# Substitutions in an antibody Fv against SdhE

A tyrosine in a loop just past a helix was the most distinctive residue of this site, with both antibody chains gathered around it in the starting model. The target was the FAD assembly factor SdhE from Alphaproteobacteria.

Target sequence: MTSEKLSNRARRLIYQASYTGMKETDLLLGHFAKVHLPDLNDNELDDFEALLKVGDPIIYAWVMEKEPVPMHYNTRVFQLIKKFKKI

Starting Fv: VH: EVQLVESGGGVVQPGGSLRLSCVASGFTFSDYDMNWVRQAPGKGLEWVAFVMGGRNNKYYAESVRGRFTISRDDSKNTVFLQMDSLRPEDTAIYYCAKGPNPYDDDGPLGSFEHWGQGTLVTVSS VL: QSALTQPASVSGSPGQSITISCTGTTSDIGFYDFISWYQQHPGKAPKAIIFDVDERPSGISNRFSGSKFGNTASLTISGLQAEDEADYYCAALAENSERLFGGGTKVTVL

Structure prediction before any mutation:
Amino acid sequence: MTSEKLSNRARRLIYQASYTGMKETDLLLGHFAKVHLPDLNDNELDDFEALLKVGDPIIYAWVMEKEPVPMHYNTRVFQLIKKFKKI
Amino acid sequence: EVQLVESGGGVVQPGGSLRLSCVASGFTFSDYDMNWVRQAPGKGLEWVAFVMGGRNNKYYAESVRGRFTISRDDSKNTVFLQMDSLRPEDTAIYYCAKGPNPYDDDGPLGSFEHWGQGTLVTVSS
Amino acid sequence: QSALTQPASVSGSPGQSITISCTGTTSDIGFYDFISWYQQHPGKAPKAIIFDVDERPSGISNRFSGSKFGNTASLTISGLQAEDEADYYCAALAENSERLFGGGTKVTVL
Repeated sequence: MTSEKLSNRARRLIYQASYTGMKETDLLLGHFAKVHLPDLNDNELDDFEALLKVGDPIIYAWVMEKEPVPMHYNTRVFQLIKKFKKI
Repeated sequence: EVQLVESGGGVVQPGGSLRLSCVASGFTFSDYDMNWVRQAPGKGLEWVAFVMGGRNNKYYAESVRGRFTISRDDSKNTVFLQMDSLRPEDTAIYYCAKGPNPYDDDGPLGSFEHWGQGTLVTVSS
Repeated sequence: QSALTQPASVSGSPGQSITISCTGTTSDIGFYDFISWYQQHPGKAPKAIIFDVDERPSGISNRFSGSKFGNTASLTISGLQAEDEADYYCAALAENSERLFGGGTKVTVL
């Protein structure tokens, strides 16, 4: 019986998260993705992907609480990222 | 058929500058990450820099940060490497390498799919 | 003084299997799973033979296989043939998003 492999979608999102444009955001989102994306469902992966498309200066400002996150980006995944950063 | 053709190599003195070009064909250039990888004579491979497709983000090896600038012109299917403040340890064959499309391609993510034949840069007095 | 350590050389007889190791720190090779292997014949550009730890590009023989355990990636060549005589390089995505190469391994077919 073979081990299950990480889905191509999750693997691709981990790669995207590791290259977001800023070193601080690359480390945060890349590490979060490596740890959490294997366990996210498709809706949560949709939320993560949407967050990546916003852009790393903006994401970083939200996670560091320099700017308020808009309600439609304040998802379970976003809250997991904030918790991950504080640990 | 994917083709990558490097040019712009040559002999230059320490402290000098060179600009490398790599012209690509056979794929939708703007969708793909493009890389420079170098190989000093008789030595191994060293990643130098890449520029992302789409978002145009740029990443550099520590050994070249602040001295080299990668750029791309998608209208000409060309990636460039501007090399300033050259040192003897920069002497190498410089390869252009096609990386993945991280957004739309189900293909490999952690590989340099296609390589050019390289262009030689020699930094000596 | 490569960040990833490979043996300088490995040899085998035709038909045998050989394995090339690629070892680094957790931050250099152990965190992400974006490991690739390249074959380079003398005077030629490198060619990708393994990506994403254990996947083969189209057109690469199934005699080539890859694996990773902890901080060590491995390339195995089964059924060794004369044309496998080349230099082999591992590459990894480091935790800091830099791309690292191993120092290379010369494979000799006896």

All structures were computer models, and all binding effects were predicted from them rather than measured. Numbering is sequential along each chain, not by an antibody scheme. Binder residues are marked heavy-chain or light-chain, and the rest belong to SdhE.

## Light-chain R99W

With light-chain R99W, predicted association was about on par with the starting design, which remained the current lead. The CDR-L3 arginine had only grazed Y15 and Y19, whereas tryptophan hydrogen-bonded to Y19. Heavy-chain D33 also gained a hydrogen bond to Y15, and light-chain D33 a salt bridge with K34, but these additions brought no clear benefit.

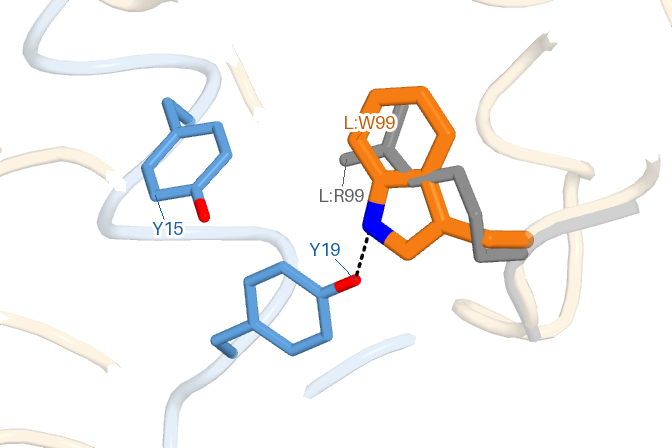
Light-chain R99W beside target Y15 and Y19, with the old side chain gray, the new one orange and target residues blue. In every panel, a dashed line is a polar contact in that particular model; the text follows the consensus of the predictions, so the two can differ.

## Light-chain L93M

Light-chain L93M left the Fv a stronger predicted binder, and this variant became the current lead. Leucine in CDR-L3 had rested against Y19 alone, while methionine reached Y15 too. Its longer, flexible side chain probably fitted the two rings better. Elsewhere, heavy-chain D33 gained a hydrogen bond to Y15, and light-chain Y32 stopped packing against S18.

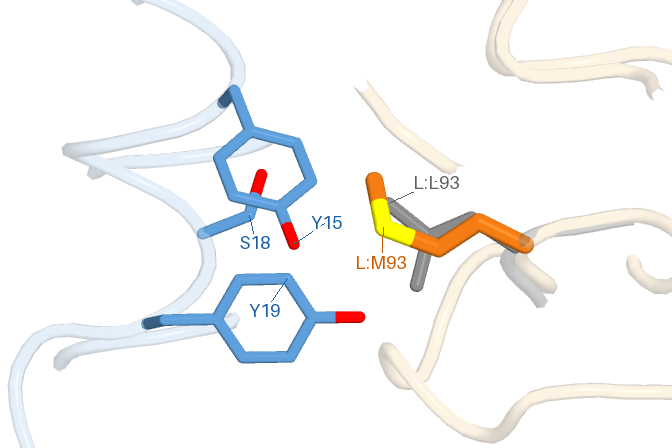
Light-chain L93M with target Y15, S18 and Y19.

## Light-chain Y32P

Modelled affinity after light-chain Y32P stood below that of the current lead. The CDR-L1 tyrosine had lain against I14, G30 and K34 and hydrogen-bonded to S18 and the G30 backbone. Proline, with neither the reach nor the hydroxyl, kept no lasting contact. Light-chain F31 also lost its backbone hydrogen bond to K34, and new contacts from light-chain D33 to L6 evidently did not compensate.

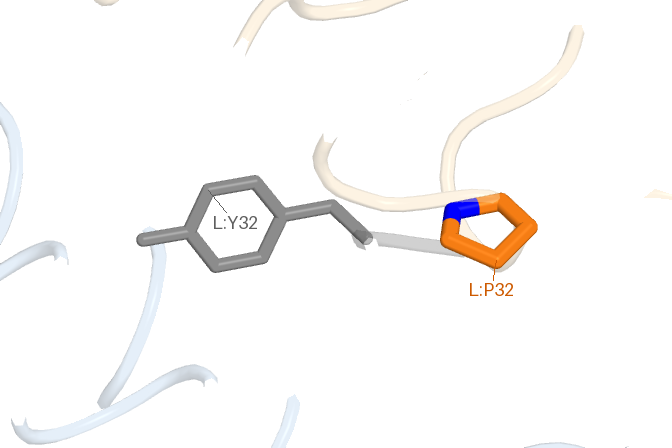
Light-chain Y32P, with the old binder laid onto the new pose and no target residue near enough to draw.

## Heavy-chain P100E and D106G

Heavy-chain P100E plus D106G tended to worsen predicted binding. In CDR-H3, proline had packed against Y15, which glutamate hardly reached. Position 106 stayed peripheral, brushing N8 and R12 as aspartate and N8 and R11 as glycine. Heavy-chain G107 gained a backbone hydrogen bond to R11. Replacing a proline and adding a glycine may have loosened the loop, though neither substitution was tested alone.

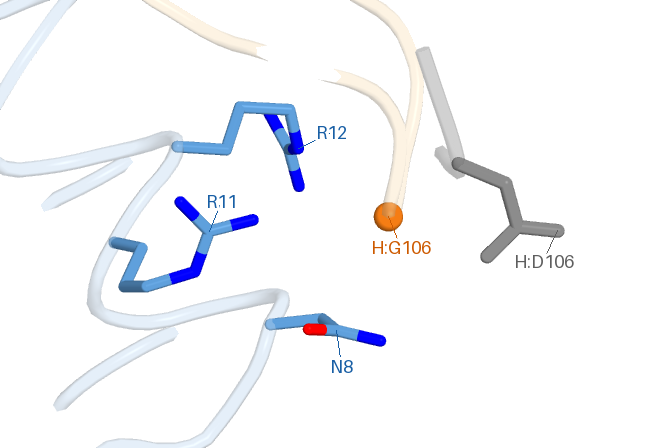
Heavy-chain D106G with target N8, R11 and R12.

## Heavy-chain D105G and L109N

The takeaway for heavy-chain D105G with L109N was that computed binding deteriorated. The backbone hydrogen bond from position 105 moved from N8 to R12, while heavy-chain P102 lost its own to R12. Leucine had covered R11, R12 and Y15, but asparagine kept only Y15. Arginine stems offer a nonpolar surface that plausibly suited leucine better, although the glycine could also have contributed.

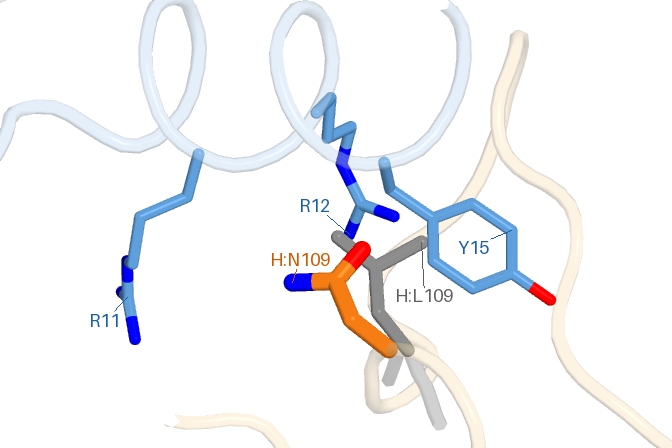
Heavy-chain L109N with target R11, R12 and Y15.

## Heavy-chain Y59I and light-chain F31L

Heavy-chain Y59I with light-chain F31L was worth a look because it severely impaired predicted binding. The CDR-H2 tyrosine had packed against Y19 and hydrogen-bonded to D26 and the G21 backbone. The CDR-L1 phenylalanine had leaned on H31 and K34, with a backbone hydrogen bond to the latter. The variant could not be placed reliably, so losing either aromatic, or both, might have been responsible.

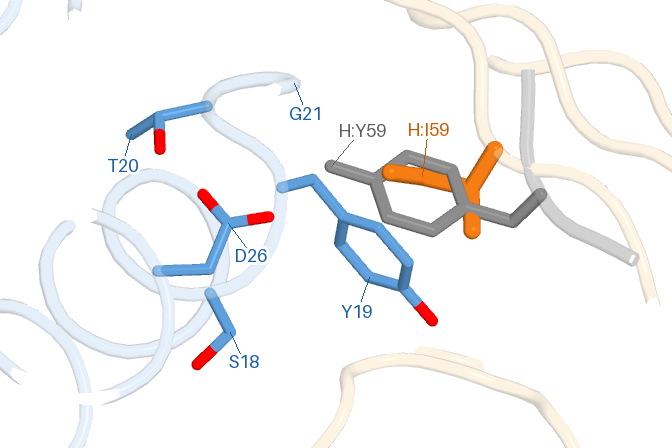
Heavy-chain Y59I with target S18, Y19, T20, G21 and D26.

## Light-chain S97D

For the Fv carrying light-chain S97D, modelled association was strongly disfavored relative to the current lead. This CDR-L3 serine had nestled against Y19, hydrogen-bonding to it through its own backbone and also bonding to the S18 backbone. Aspartate yielded no dependable pose. A larger, charged group probably fitted poorly so close to the target's main chain, and it could not donate a hydrogen bond as serine's hydroxyl could.

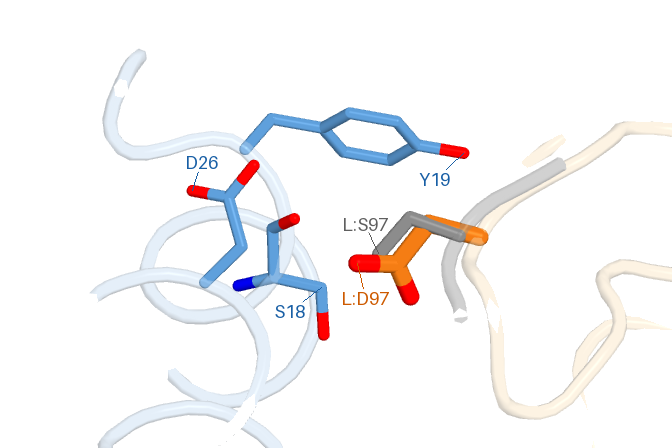
Light-chain S97D with target S18, Y19 and D26.

## Light-chain Y32R and E55D

Light-chain Y32R and E55D together left the Fv a much weaker predicted binder. The tyrosine had spanned I14, S18, G30 and K34, and the CDR-L2 glutamate had formed a salt bridge with K5. No trustworthy complex emerged. The result fitted a need for tyrosine at position 32, as proline had suggested, but the shorter acid's share was unknown.

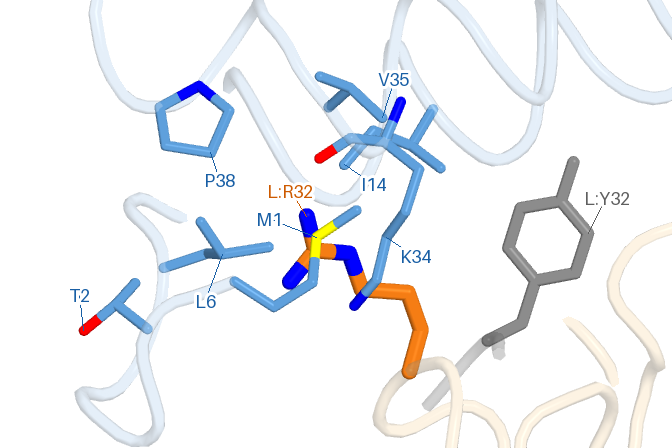
Light-chain Y32R, with the variant laid onto the earlier design's pose, near target residues including I14 and K34.

## Heavy-chain Y103D

Predicted affinity after heavy-chain Y103D stood above that of the current lead, and the variant took its place. Tyrosine in CDR-H3 had merely packed against Q16, whereas aspartate hydrogen-bonded to it, probably a better match for an amide.

Other contacts shifted too. Heavy-chain D105 gained packing against N8 and a backbone hydrogen bond to R11, and heavy-chain N57 bonded to the Y19 backbone. Heavy-chain P100 left Y15, and heavy-chain P102 and D104 lost backbone hydrogen bonds to R12.

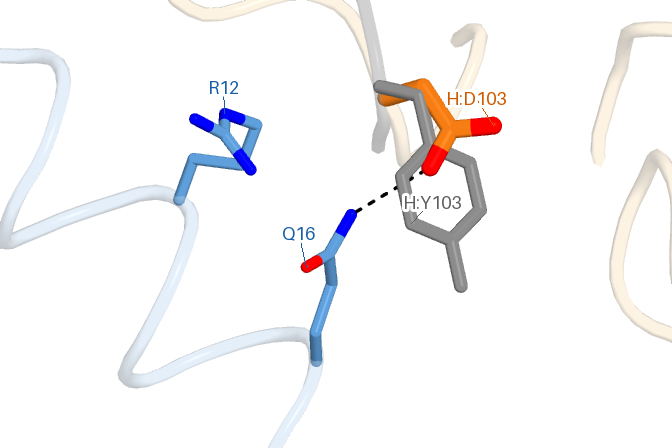
Heavy-chain Y103D with target R12 and Q16.

## Heavy-chain D106M and light-chain F34V

Combining heavy-chain D106M with light-chain F34V worsened computed binding sharply. The aspartate had by now been hydrogen-bonding to N8, and the CDR-L1 phenylalanine had covered R11, I14 and Y15. The variant found no convincing pose. Methionine was a poor hydrogen-bond partner and valine likely too small for that patch, but their effects could not be separated.

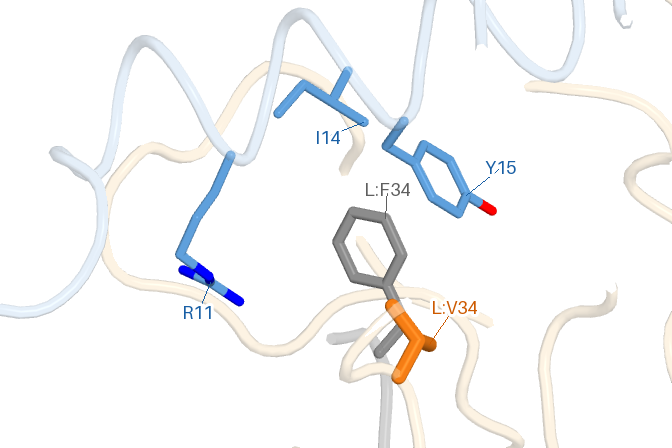
Light-chain F34V with target R11, I14 and Y15.

## Heavy-chain G107D

For heavy-chain G107D, the upshot was that predicted binding held roughly steady, so the current lead stayed. Glycine and aspartate both made a backbone hydrogen bond to R11. The added side chain found no partner, suggesting that this CDR-H3 position had room to spare.

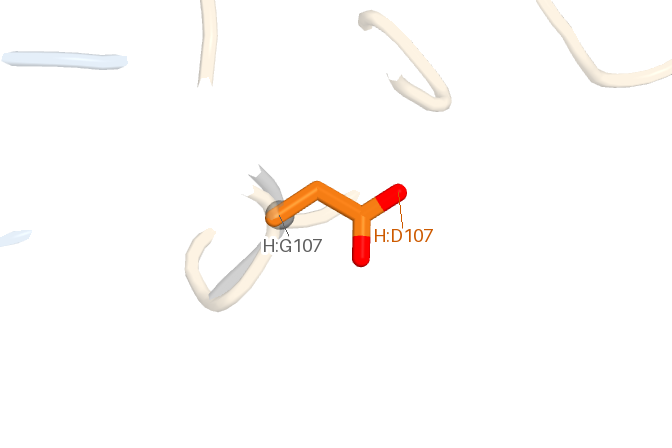
Heavy-chain G107D, with no target residue near enough to draw.

## Light-chain D33S

Light-chain D33S deserved attention because it greatly impaired modelled binding. The CDR-L1 aspartate had only skimmed K34, serine made no persistent contact, and light-chain Y32 slipped off G30. These small changes did not explain so large a drop. Attraction to K34 or support for the loop's shape may have mattered.

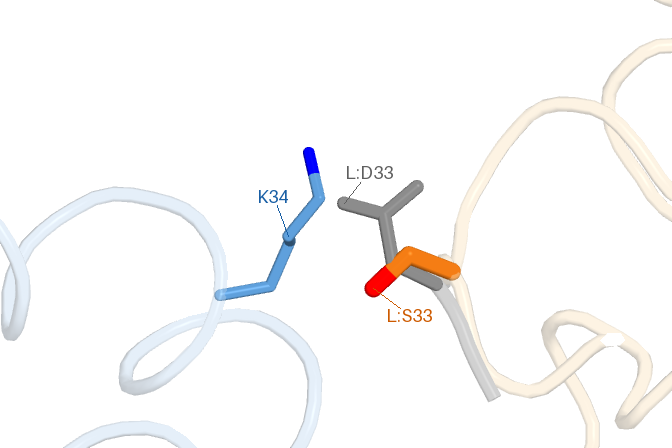
Light-chain D33S with target K34.

## Light-chain M93L

With light-chain M93L, predicted association was heavily disfavored relative to the current lead. Restoring leucine kept Y19 but gave up Y15. Light-chain Y32 traded its hydrogen bond to S18 for packing, and heavy-chain P100 returned to Y15. The reversal supported the idea that methionine helped by spanning both tyrosines.

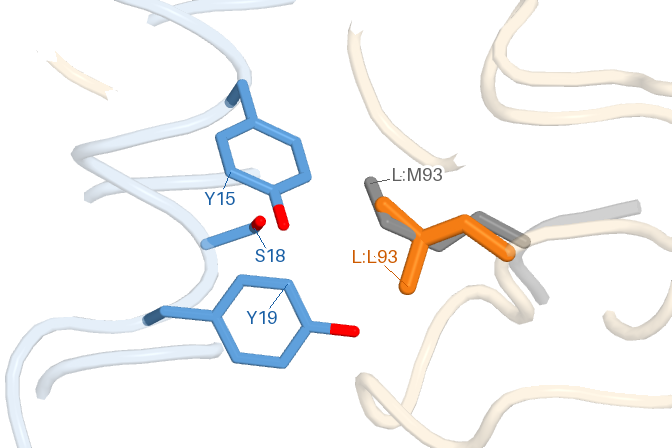
Light-chain M93L with target Y15, S18 and Y19.

## Heavy-chain D106N and G107A

Heavy-chain D106N with G107A made the Fv a stronger predicted binder and became the current lead. Asparagine preserved the hydrogen bond to N8 without the charge. Alanine lost glycine's backbone bond to R11 and had no stable target contact, while heavy-chain M52 began packing against Y15. A better-settled CDR-H3 was one possible reason, but neither substitution could be credited alone.

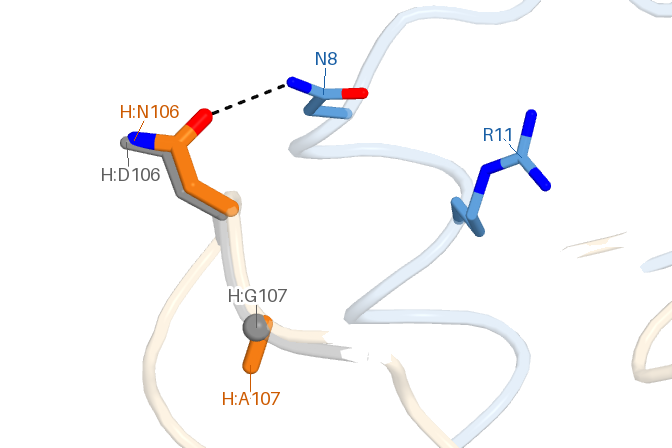
Heavy-chain D106N and G107A with target N8 and R11.

## Heavy-chain G110S and light-chain D52T

Computed affinity after heavy-chain G110S and light-chain D52T stood far below that of the current lead. The glycine's faint contact with Y15 disappeared. The CDR-L2 aspartate had packed and formed a salt bridge with R11, which threonine scarcely touched, although light-chain E55 picked up a bridge there.

Heavy-chain P100 regained Y15, but heavy-chain M52 lost it, and heavy-chain D105 and N106 both released N8. The missing charge, a disturbed CDR-H3 or both could have been the cause.

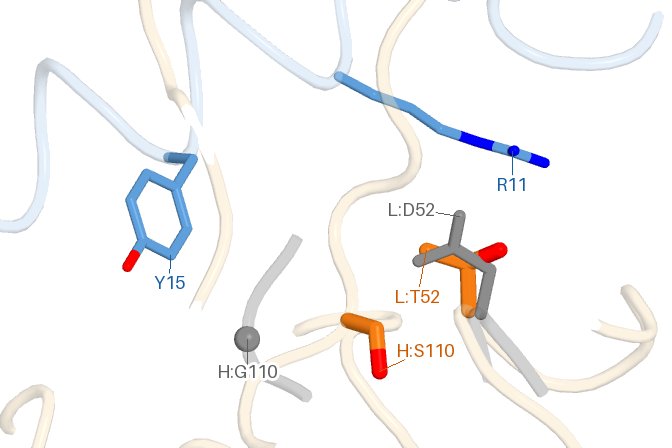
Light-chain D52T and heavy-chain G110S with target R11 and Y15.

## Heavy-chain D33Y and F50Q

Heavy-chain D33Y plus F50Q worsened predicted binding substantially. In CDR-H1, aspartate's hydrogen bond to Y15 gave way to tyrosine packing. In CDR-H2, phenylalanine had pressed against Y19, while glutamine only brushed Y15 and Y19. Heavy-chain M52 and P102 lost Y15 as heavy-chain P100 regained it, and heavy-chain N57 lost its bond to the Y19 backbone. Together, the substitutions apparently disrupted the fit around both tyrosines.

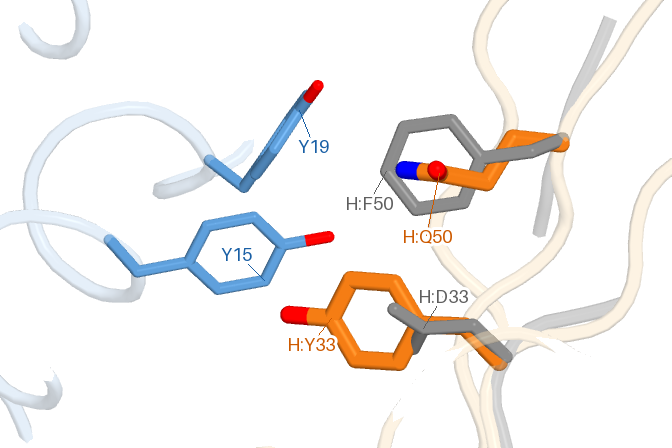
Heavy-chain D33Y and F50Q with target Y15 and Y19.

## What the predictions favored for SdhE

The best design carried light-chain L93M and heavy-chain Y103D, D106N and G107A. It had a confidently modelled interface and was predicted to bind far better than the start.

Final Fv: VH: EVQLVESGGGVVQPGGSLRLSCVASGFTFSDYDMNWVRQAPGKGLEWVAFVMGGRNNKYYAESVRGRFTISRDDSKNTVFLQMDSLRPEDTAIYYCAKGPNPDDDNAPLGSFEHWGQGTLVTVSS VL: QSALTQPASVSGSPGQSITISCTGTTSDIGFYDFISWYQQHPGKAPKAIIFDVDERPSGISNRFSGSKFGNTASLTISGLQAEDEADYYCAAMAENSERLFGGGTKVTVL

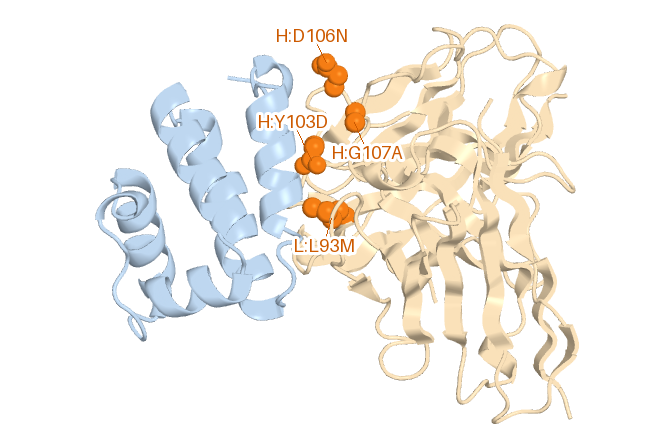
The final complex, with the target pale blue, the binder pale orange and side chains that differ from the start as orange spheres.

The predictions favored enclosing Y15 and Y19. Nonpolar surface came from light-chain M93 and F34 and heavy-chain F50, M52 and L109, while heavy-chain Y59 added a ring and hydrogen bonds to the loop and D26. Heavy-chain D33 and light-chain R99 hydrogen-bonded to Y15. Light-chain F31 and Y32 covered the neighboring patch around G30, H31 and K34.

Around that core, the models favored short polar side chains: heavy-chain D103 for Q16 and N106 for N8. Acids met the basic residues, with light-chain D52 at R11, heavy-chain D105 at R12 and light-chain D33 at K34.

Single substitutions argued for keeping light-chain methionine at 93, tyrosine at 32, aspartate at 33 and a small, uncharged serine at 97. Paired ones warned, less specifically, against shrinking the other aromatics, making the nonpolar contacts polar or removing the acids that faced arginines. Heavy-chain 107 and light-chain 99 appeared more tolerant of change.